Engineer: The target is WhiB, a transcription factor from Streptomyces. The site spans helices and loops near both ends of its chain, plus a helix from the middle.

The target sequence is: MHRMTSTQARRMRRPVLQAAIDAGAKCVQADPDLFFRADGEPASTWQAQRAEAIRFCHGCPVRSACEELALRDGDGNDRIDDLVRGGRSGSELATLRVLQAQRLKAAITADEASDQEWSELATLAVELGSEARRMPTRSGGMPHQAELLSQQNERIAELAAKLAVVRTARRARTGWEVAA

The starting minibinder, 76 residues long, is: SEEIKKAYEEAKKLRKENKEDEYIKVSKKLYDLVSEFLSKKGLDINNYIAIDVVEPPPLISIEDLEQIYYLYEIYS

Co-folded model of the target and the binder:
Amino acid sequence: MHRMTSTQARRMRRPVLQAAIDAGAKCVQADPDLFFRADGEPASTWQAQRAEAIRFCHGCPVRSACEELALRDGDGNDRIDDLVRGGRSGSELATLRVLQAQRLKAAITADEASDQEWSELATLAVELGSEARRMPTRSGGMPHQAELLSQQNERIAELAAKLAVVRTARRARTGWEVAA
Amino acid sequence: SEEIKKAYEEAKKLRKENKEDEYIKVSKKLYDLVSEFLSKKGLDINNYIAIDVVEPPPLISIEDLEQIYYLYEIYS
């Protein structure tokens, strides 16, 4: 399993970060309760458990992906220390989230835009396929059939135009970096 | 594979050199190679990266190029 760096994690979209975690997270081999303070757990017991959880995460090749998603998800609380995620205590995550607020806002916005684009492309592809396969309801005479086919062709053209708009928007935002 | 790594490095070089036509070809080659690699593992690249696969060739952003290559590394 290839190790993801913090720099890489910060540039990745949520689905890729999740894929890295699903494929490489070592915590799937551990008791999930290790990473959360139980109700009523004494503070000294939790402090030892927290240290063990953090140490476990240090060996994980995708720790940086876990940390990045924890930050984007808003996990952690500066007043309640009851979890470890991405090798960070809840209070550490809260502190990092404040320090990195501008970057995280941009990352979350980019995740939402990417998800919206994916959802729109998937929806348009499904709708286009459904319309292309639709057989107009049989009715009397050839003139009614021709009208139904014309209406179907109009809907296909409209869907294709919407897809082209999404594609054009994607090209516009991918700009070229000038060599420097 | 070495072909995937070479395509990724070449695409990055072409992007820095501002060679758009060559970049489009090489980045699409990378996409196709990684898509085929993932498909052999029962995975669909479109579940991870929002690329329009209905009408070729899409312009692959440098951000997406990195994600395509990392998907290969995740599952290699």

How do they meet?

Analyst: The binder's first two helices meet target W176, its long loop passes target W118, R167 and R170, and its third helix lies against the target's N-terminal region. All structures and outcomes here come from computed predictions, not from measurements of binding.

Engineer: What happens with the binder mutations N47V, I51S, I74Y and S76Q? I74 rests on target A19 and A20, while the others only graze the target.

Analyst: The modelled interaction gets weaker, so the start remains our working design. Y74 reaches target M1, H2, M4 and V62, and V47 meets target W118. The pose shifts, and binder A50 and E66 lose their links to target R170 and R11. No single mutation can be blamed.

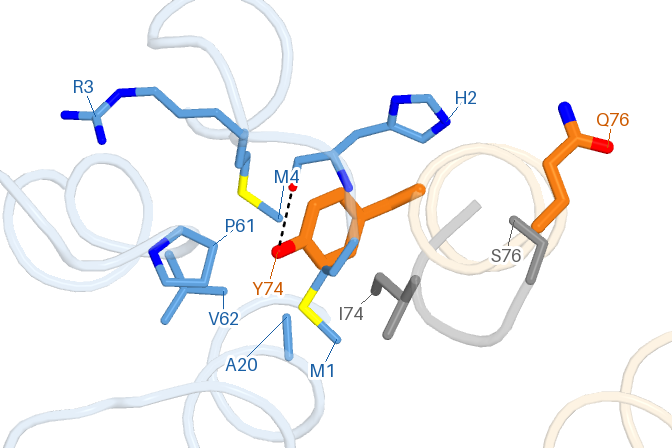
I74Y and S76Q near target M1, H2, M4 and V62, with old side chains gray, new ones orange and target residues blue. In every panel, a dashed line is a polar contact in that particular model; the text counts only contacts that most of the models share.

Engineer: What about P57N? That loop proline brushes target R167.

Analyst: It strengthens the modelled interaction and enters the working design. N57 makes no lasting target contact, and binder Y70 leaves target M12, so contacts don't explain the gain. Removing proline may let the loop settle differently.

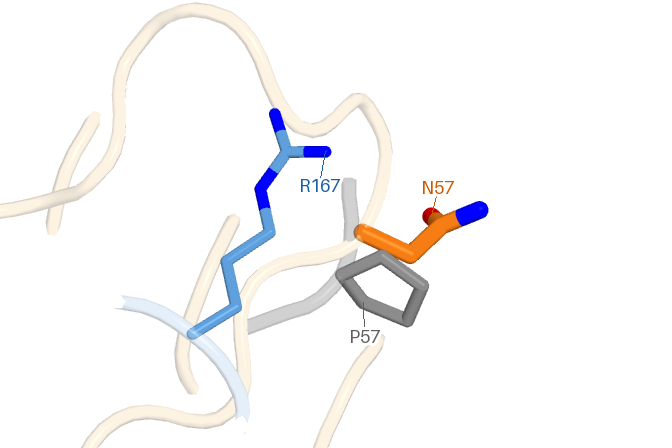
P57N beside target R167.

Engineer: Take Y23V, I51L, D52F and V53L together. Y23 lies against target W176, and D52 touches target L121 and forms a salt bridge with target R167. I51 and V53 make marginal contact.

Analyst: The modelled interaction weakens, and the set is dropped. V23 and F52 have no stable partners, although L53 reaches target A125. Lost aromatic packing or the lost bridge could matter, but this design cannot separate them.

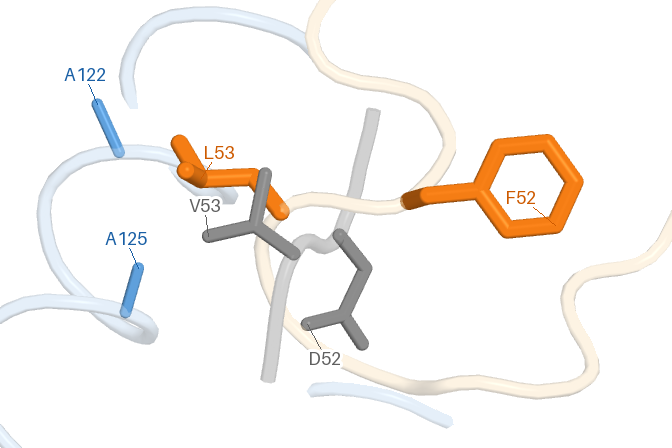
D52F and V53L near target A122 and A125, with the old binder laid onto the new pose.

Engineer: And D52A alone, removing the carboxylate that pairs with target R167?

Analyst: The modelled interaction is about the same, and D52 stays. Alanine gives up the contacts with target L121 and R167, suggesting that the bridge is dispensable and does not by itself explain the previous result.

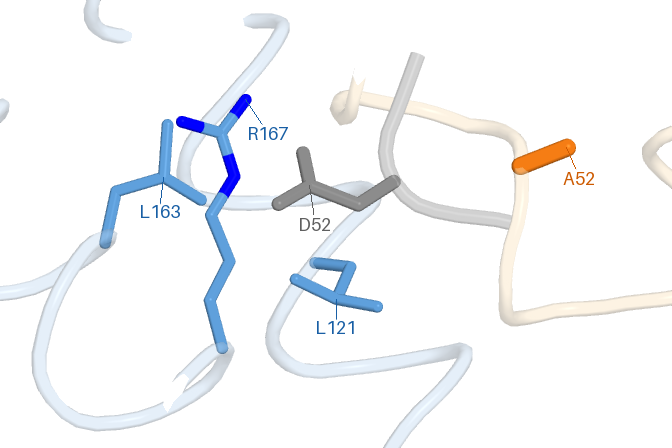
D52A with target L121, L163 and R167.

Engineer: How does K19Y fare, at a loop position that skims target W176?

Analyst: There is no real change in the modelled interaction, so it isn't kept. Tyrosine also only skims the tryptophan, probably sitting too far away to stack.

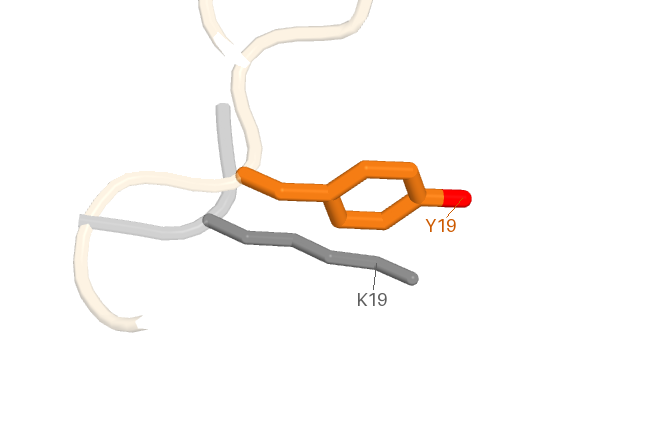
K19Y, with no target residue close enough to draw.

Engineer: What does I74W do? The isoleucine, in the third helix, sits on target A19 and A20.

Analyst: It makes the modelled interaction much weaker, and I74 stays. Tryptophan keeps target A20 but leaves A19, reaching M1, H2, P61 and V62. As tyrosine here also belongs to a weaker design, I infer that this small alanine patch suits an aliphatic side chain better than a bulky ring.

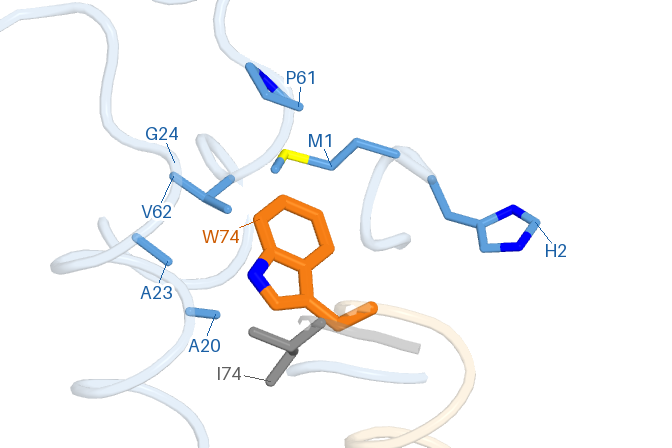
I74W among target M1, H2, A20, P61 and V62.

Engineer: Consider Q67E. The glutamine contacts target M12, R13 and V16 and hydrogen-bonds to the R13 backbone.

Analyst: The modelled interaction holds level, leaving Q67 in place. Glutamate preserves the hydrogen bond and much of the packing, and adds a salt bridge to target R13. The cost of stripping water from the charge may offset that bridge.

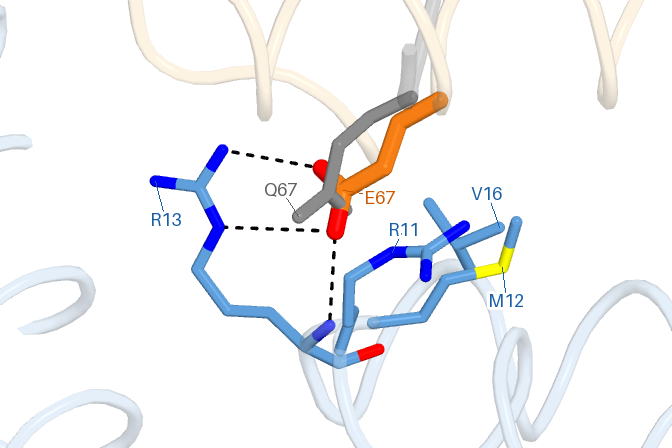
Q67E with target R11, M12, R13 and V16.

Engineer: Next door, E66 forms a salt bridge with target R11. What about E66D?

Analyst: Modelled strength is essentially unchanged, and E66 remains. Aspartate still reaches target R11, so either acid seems to serve.

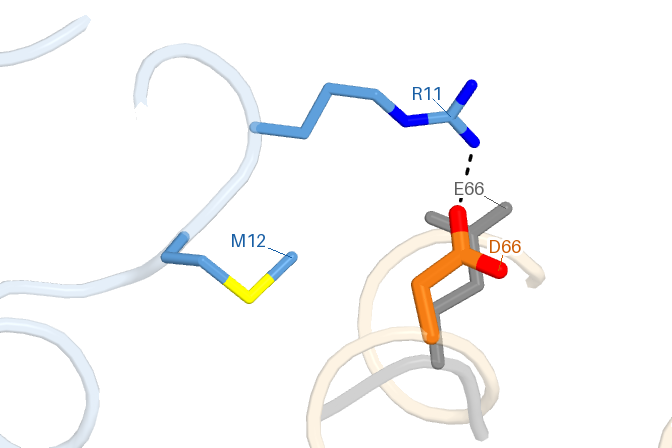
E66D beside target R11 and M12.

Engineer: Suppose R15S, N18M, N46F and I74K come together. R15 leans on target W176 and I74 on target A19 and A20. N18 grazes target W176 and A179, and N46 grazes target W118.

Analyst: The modelled interaction becomes far weaker, and none is kept. The binder cannot be placed reliably, so its new contacts are unknown. A charge on the alanine patch is a plausible cause, but it isn't isolated.

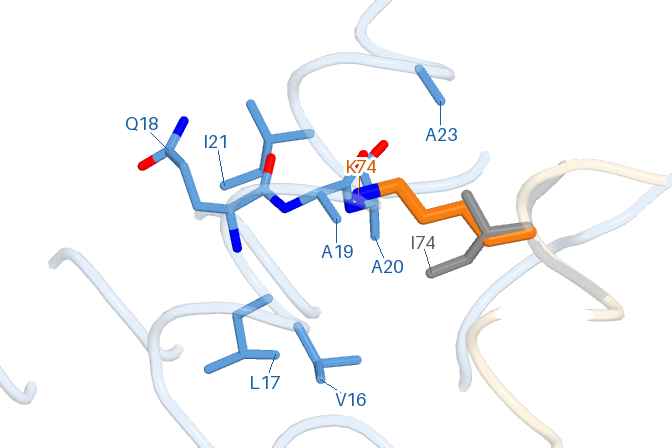
I74K near target V16, A19, A20 and A23, with the variant laid onto the earlier design's pose.

Engineer: What of R15F, where the first helix's arginine lies on target W176?

Analyst: The modelled interaction is comparable, so R15 stays. Phenylalanine rests on the same tryptophan, suggesting that a flat surface matters more here than charge.

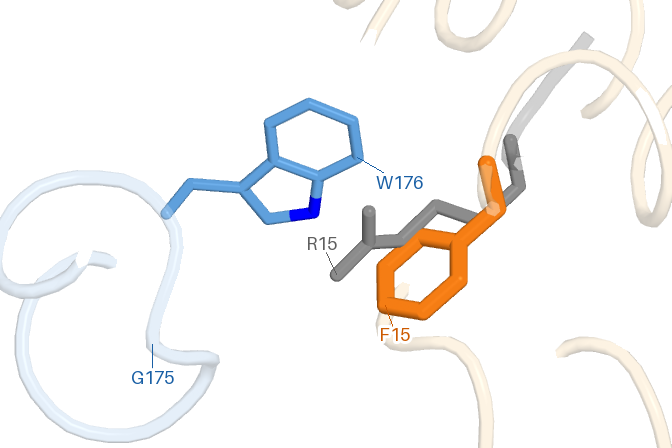
R15F with target G175 and W176.

Engineer: Now E20M, N46T, A50R and D52M. E20 contacts target R171 and W176, and D52 target L121 and R167. N46 brushes target W118, while A50 sits against it and hydrogen-bonds through its backbone to target R170.

Analyst: This weakens the modelled interaction and is set aside. R50 pairs with target D115, and M52 spreads over target W118, L121 and A125. However, the old polar links to target R167, R170 and R171 disappear, and binder R15 leaves target W176. Together, those losses may outweigh the gains.

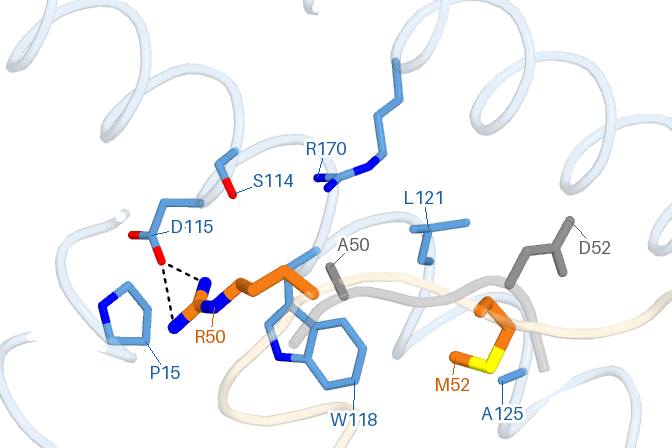
A50R and D52M near target D115, W118, L121, A125 and R170.

Engineer: And S76R, at the binder's C-terminus, where serine has no regular partner?

Analyst: The modelled interaction stays much as it is, and so does the working design. Arginine finds no partner either, and probably faces solvent.

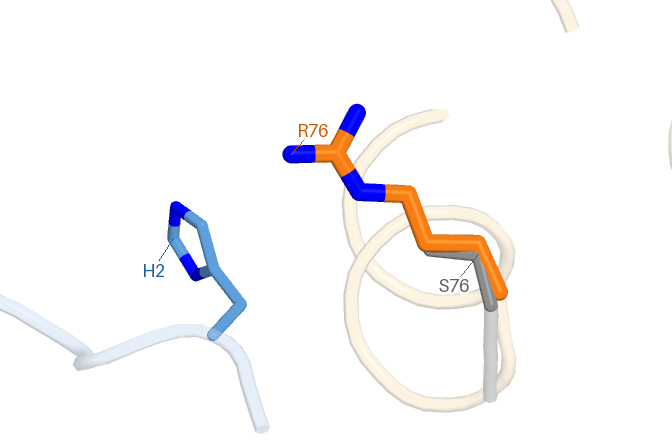
S76R near target H2.

Engineer: How about N18M by itself? The loop asparagine lightly touches target W176 and A179.

Analyst: It makes no appreciable difference to the modelled interaction and isn't adopted. Methionine settles against target W176, apparently adding little at a ring that already has several binder neighbours.

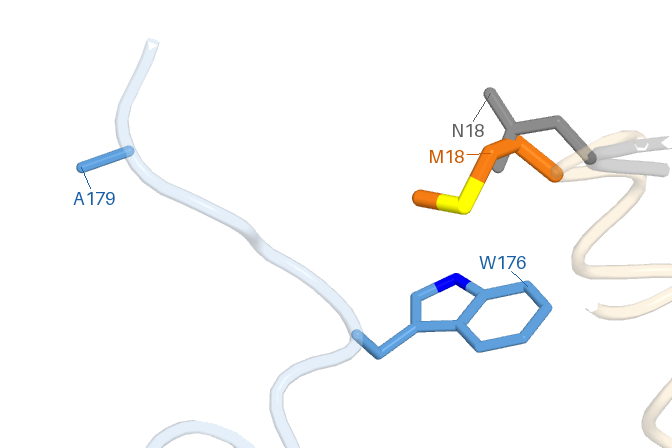
N18M with target W176 and A179.

Engineer: A50G removes the loop methyl group next to target W118, where the binder backbone bonds to target R170. What follows?

Analyst: The modelled interaction is about as strong, so glycine isn't kept. The backbone bond survives while the packing goes, implying that the methyl contributes little.

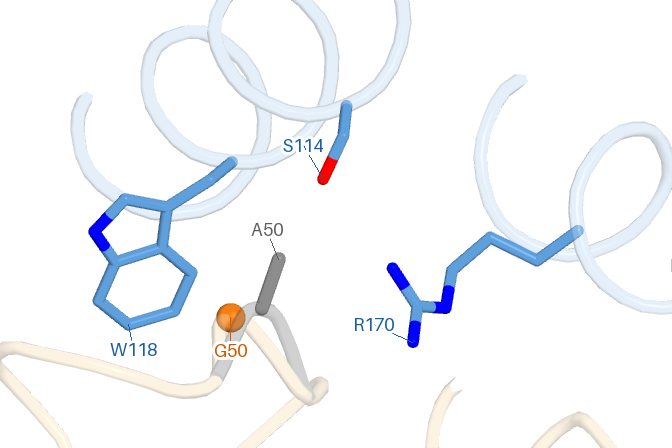
A50G with target S114, W118 and R170.

Engineer: And A50P, replacing that same alanine between target W118 and R170?

Analyst: The modelled interaction gets stronger, and A50P joins P57N in the working design. Proline lies against target W118, and binder Y70 regains target M12. The backbone bond to target R170 goes, as does a bridge from binder E55 to target R167. Proline may stiffen the loop in a useful shape while offering its ring to the tryptophan.

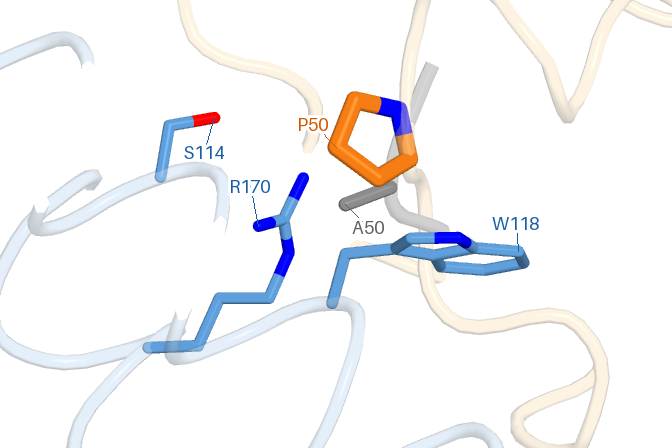
A50P with target S114, W118 and R170.

Engineer: What does V54S do, where the loop valine just reaches target R167?

Analyst: It leaves the modelled interaction roughly unchanged, and V54 stays. Serine hydrogen-bonds to target R167, perhaps merely replacing a bond to water.

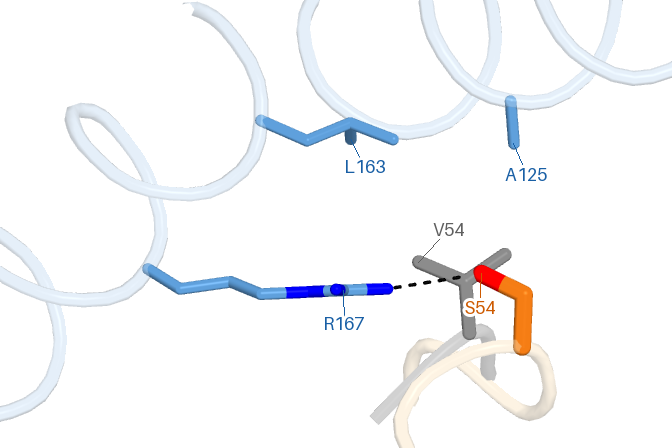
V54S near target A125, L163 and R167.

Engineer: Take K12R, N47Q, V54I and E63F. In the working design, K12 and E63 have no persistent contact, while N47 grazes target P15 and V54 grazes target R167.

Analyst: The result is a weaker modelled interaction, so the set is discarded. I54 meets target A125, Q47 remains marginal, and R12 and F63 find no partner. These contacts don't account for the decline.

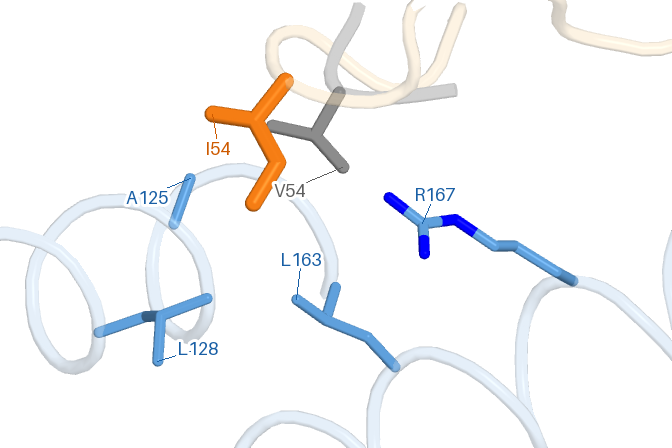
V54I near target A125, L128, L163 and R167.

Engineer: What about E20K, I49V, V54S and E63Y? E20 rests on target W176 and I49 on target V16. V54 brushes target R167, and E63 is unengaged.

Analyst: The modelled interaction strengthens, and all four are carried forward. Y63 lies against target R11 and A179, K20 keeps target W176, S54 bonds to target R167, and V49 loosens from target V16. Binder R15 gains a hydrogen bond to the target W176 backbone, and the binder Y48 backbone gains one to target R13, though some other contacts lapse. Tyrosine may help by spanning both ends of the target chain, but the credit belongs to the set, especially as V54S alone changes little.

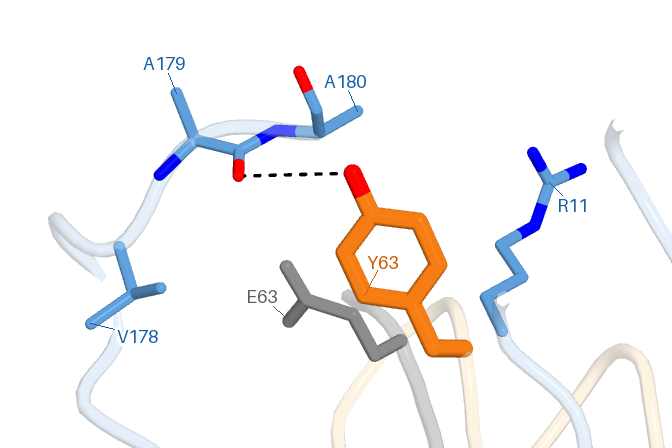
E63Y with target R11, V178, A179 and A180.

Engineer: Which design is best overall?

Analyst: The one carrying E20K, I49V, A50P, V54S, P57N and E63Y. Its modelled interaction is much stronger than the starting design's, and its interface is predicted with confidence.

Its sequence is: SEEIKKAYEEAKKLRKENKKDEYIKVSKKLYDLVSEFLSKKGLDINNYVPIDVSEPNPLISIYDLEQIYYLYEIYS

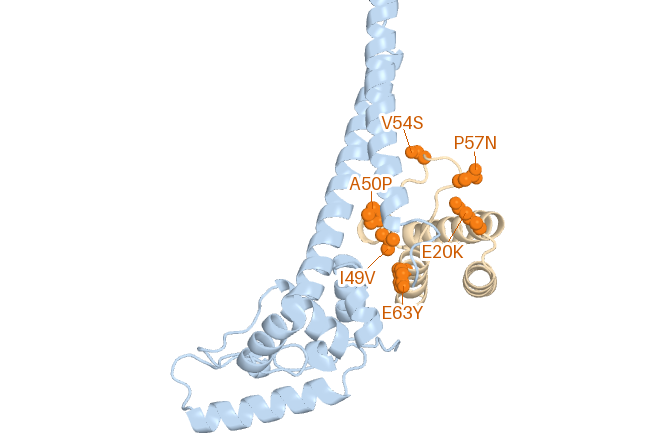
The whole final complex, with the target pale blue, the binder pale orange and side chains that differ from the start as orange spheres.

Engineer: So what does this target want from a binder?

Analyst: The predictions favor covering three patches. Target W176 is surrounded by binder R15, N18, K20, Y23 and L59. Packing surface seems to be the requirement there, with arginine and phenylalanine doing about equally well at position 15.

In the binder's long loop, they favor proline at 50, against target W118, and asparagine over proline at 57. These are the only gains traced to single mutations, which points to loop shape. Binder D52 and S54 give target R167 polar partners, though neither appears decisive alone.

Along the target's N-terminal region, binder Y48, Y63 and Y70 supply aromatic packing, although their separate contributions are untested. The predictions accept either acid at 66, facing target R11, and glutamine or glutamate at 67, bonding to the target R13 backbone. At 74 they favor isoleucine against the target's alanines.

The clearest thing to avoid is tryptophan at binder position 74. Tyrosine or lysine there, and valine at 23, are also suspect, though seen only alongside other mutations. An extra salt bridge or hydrogen bond does not by itself ensure stronger predicted binding.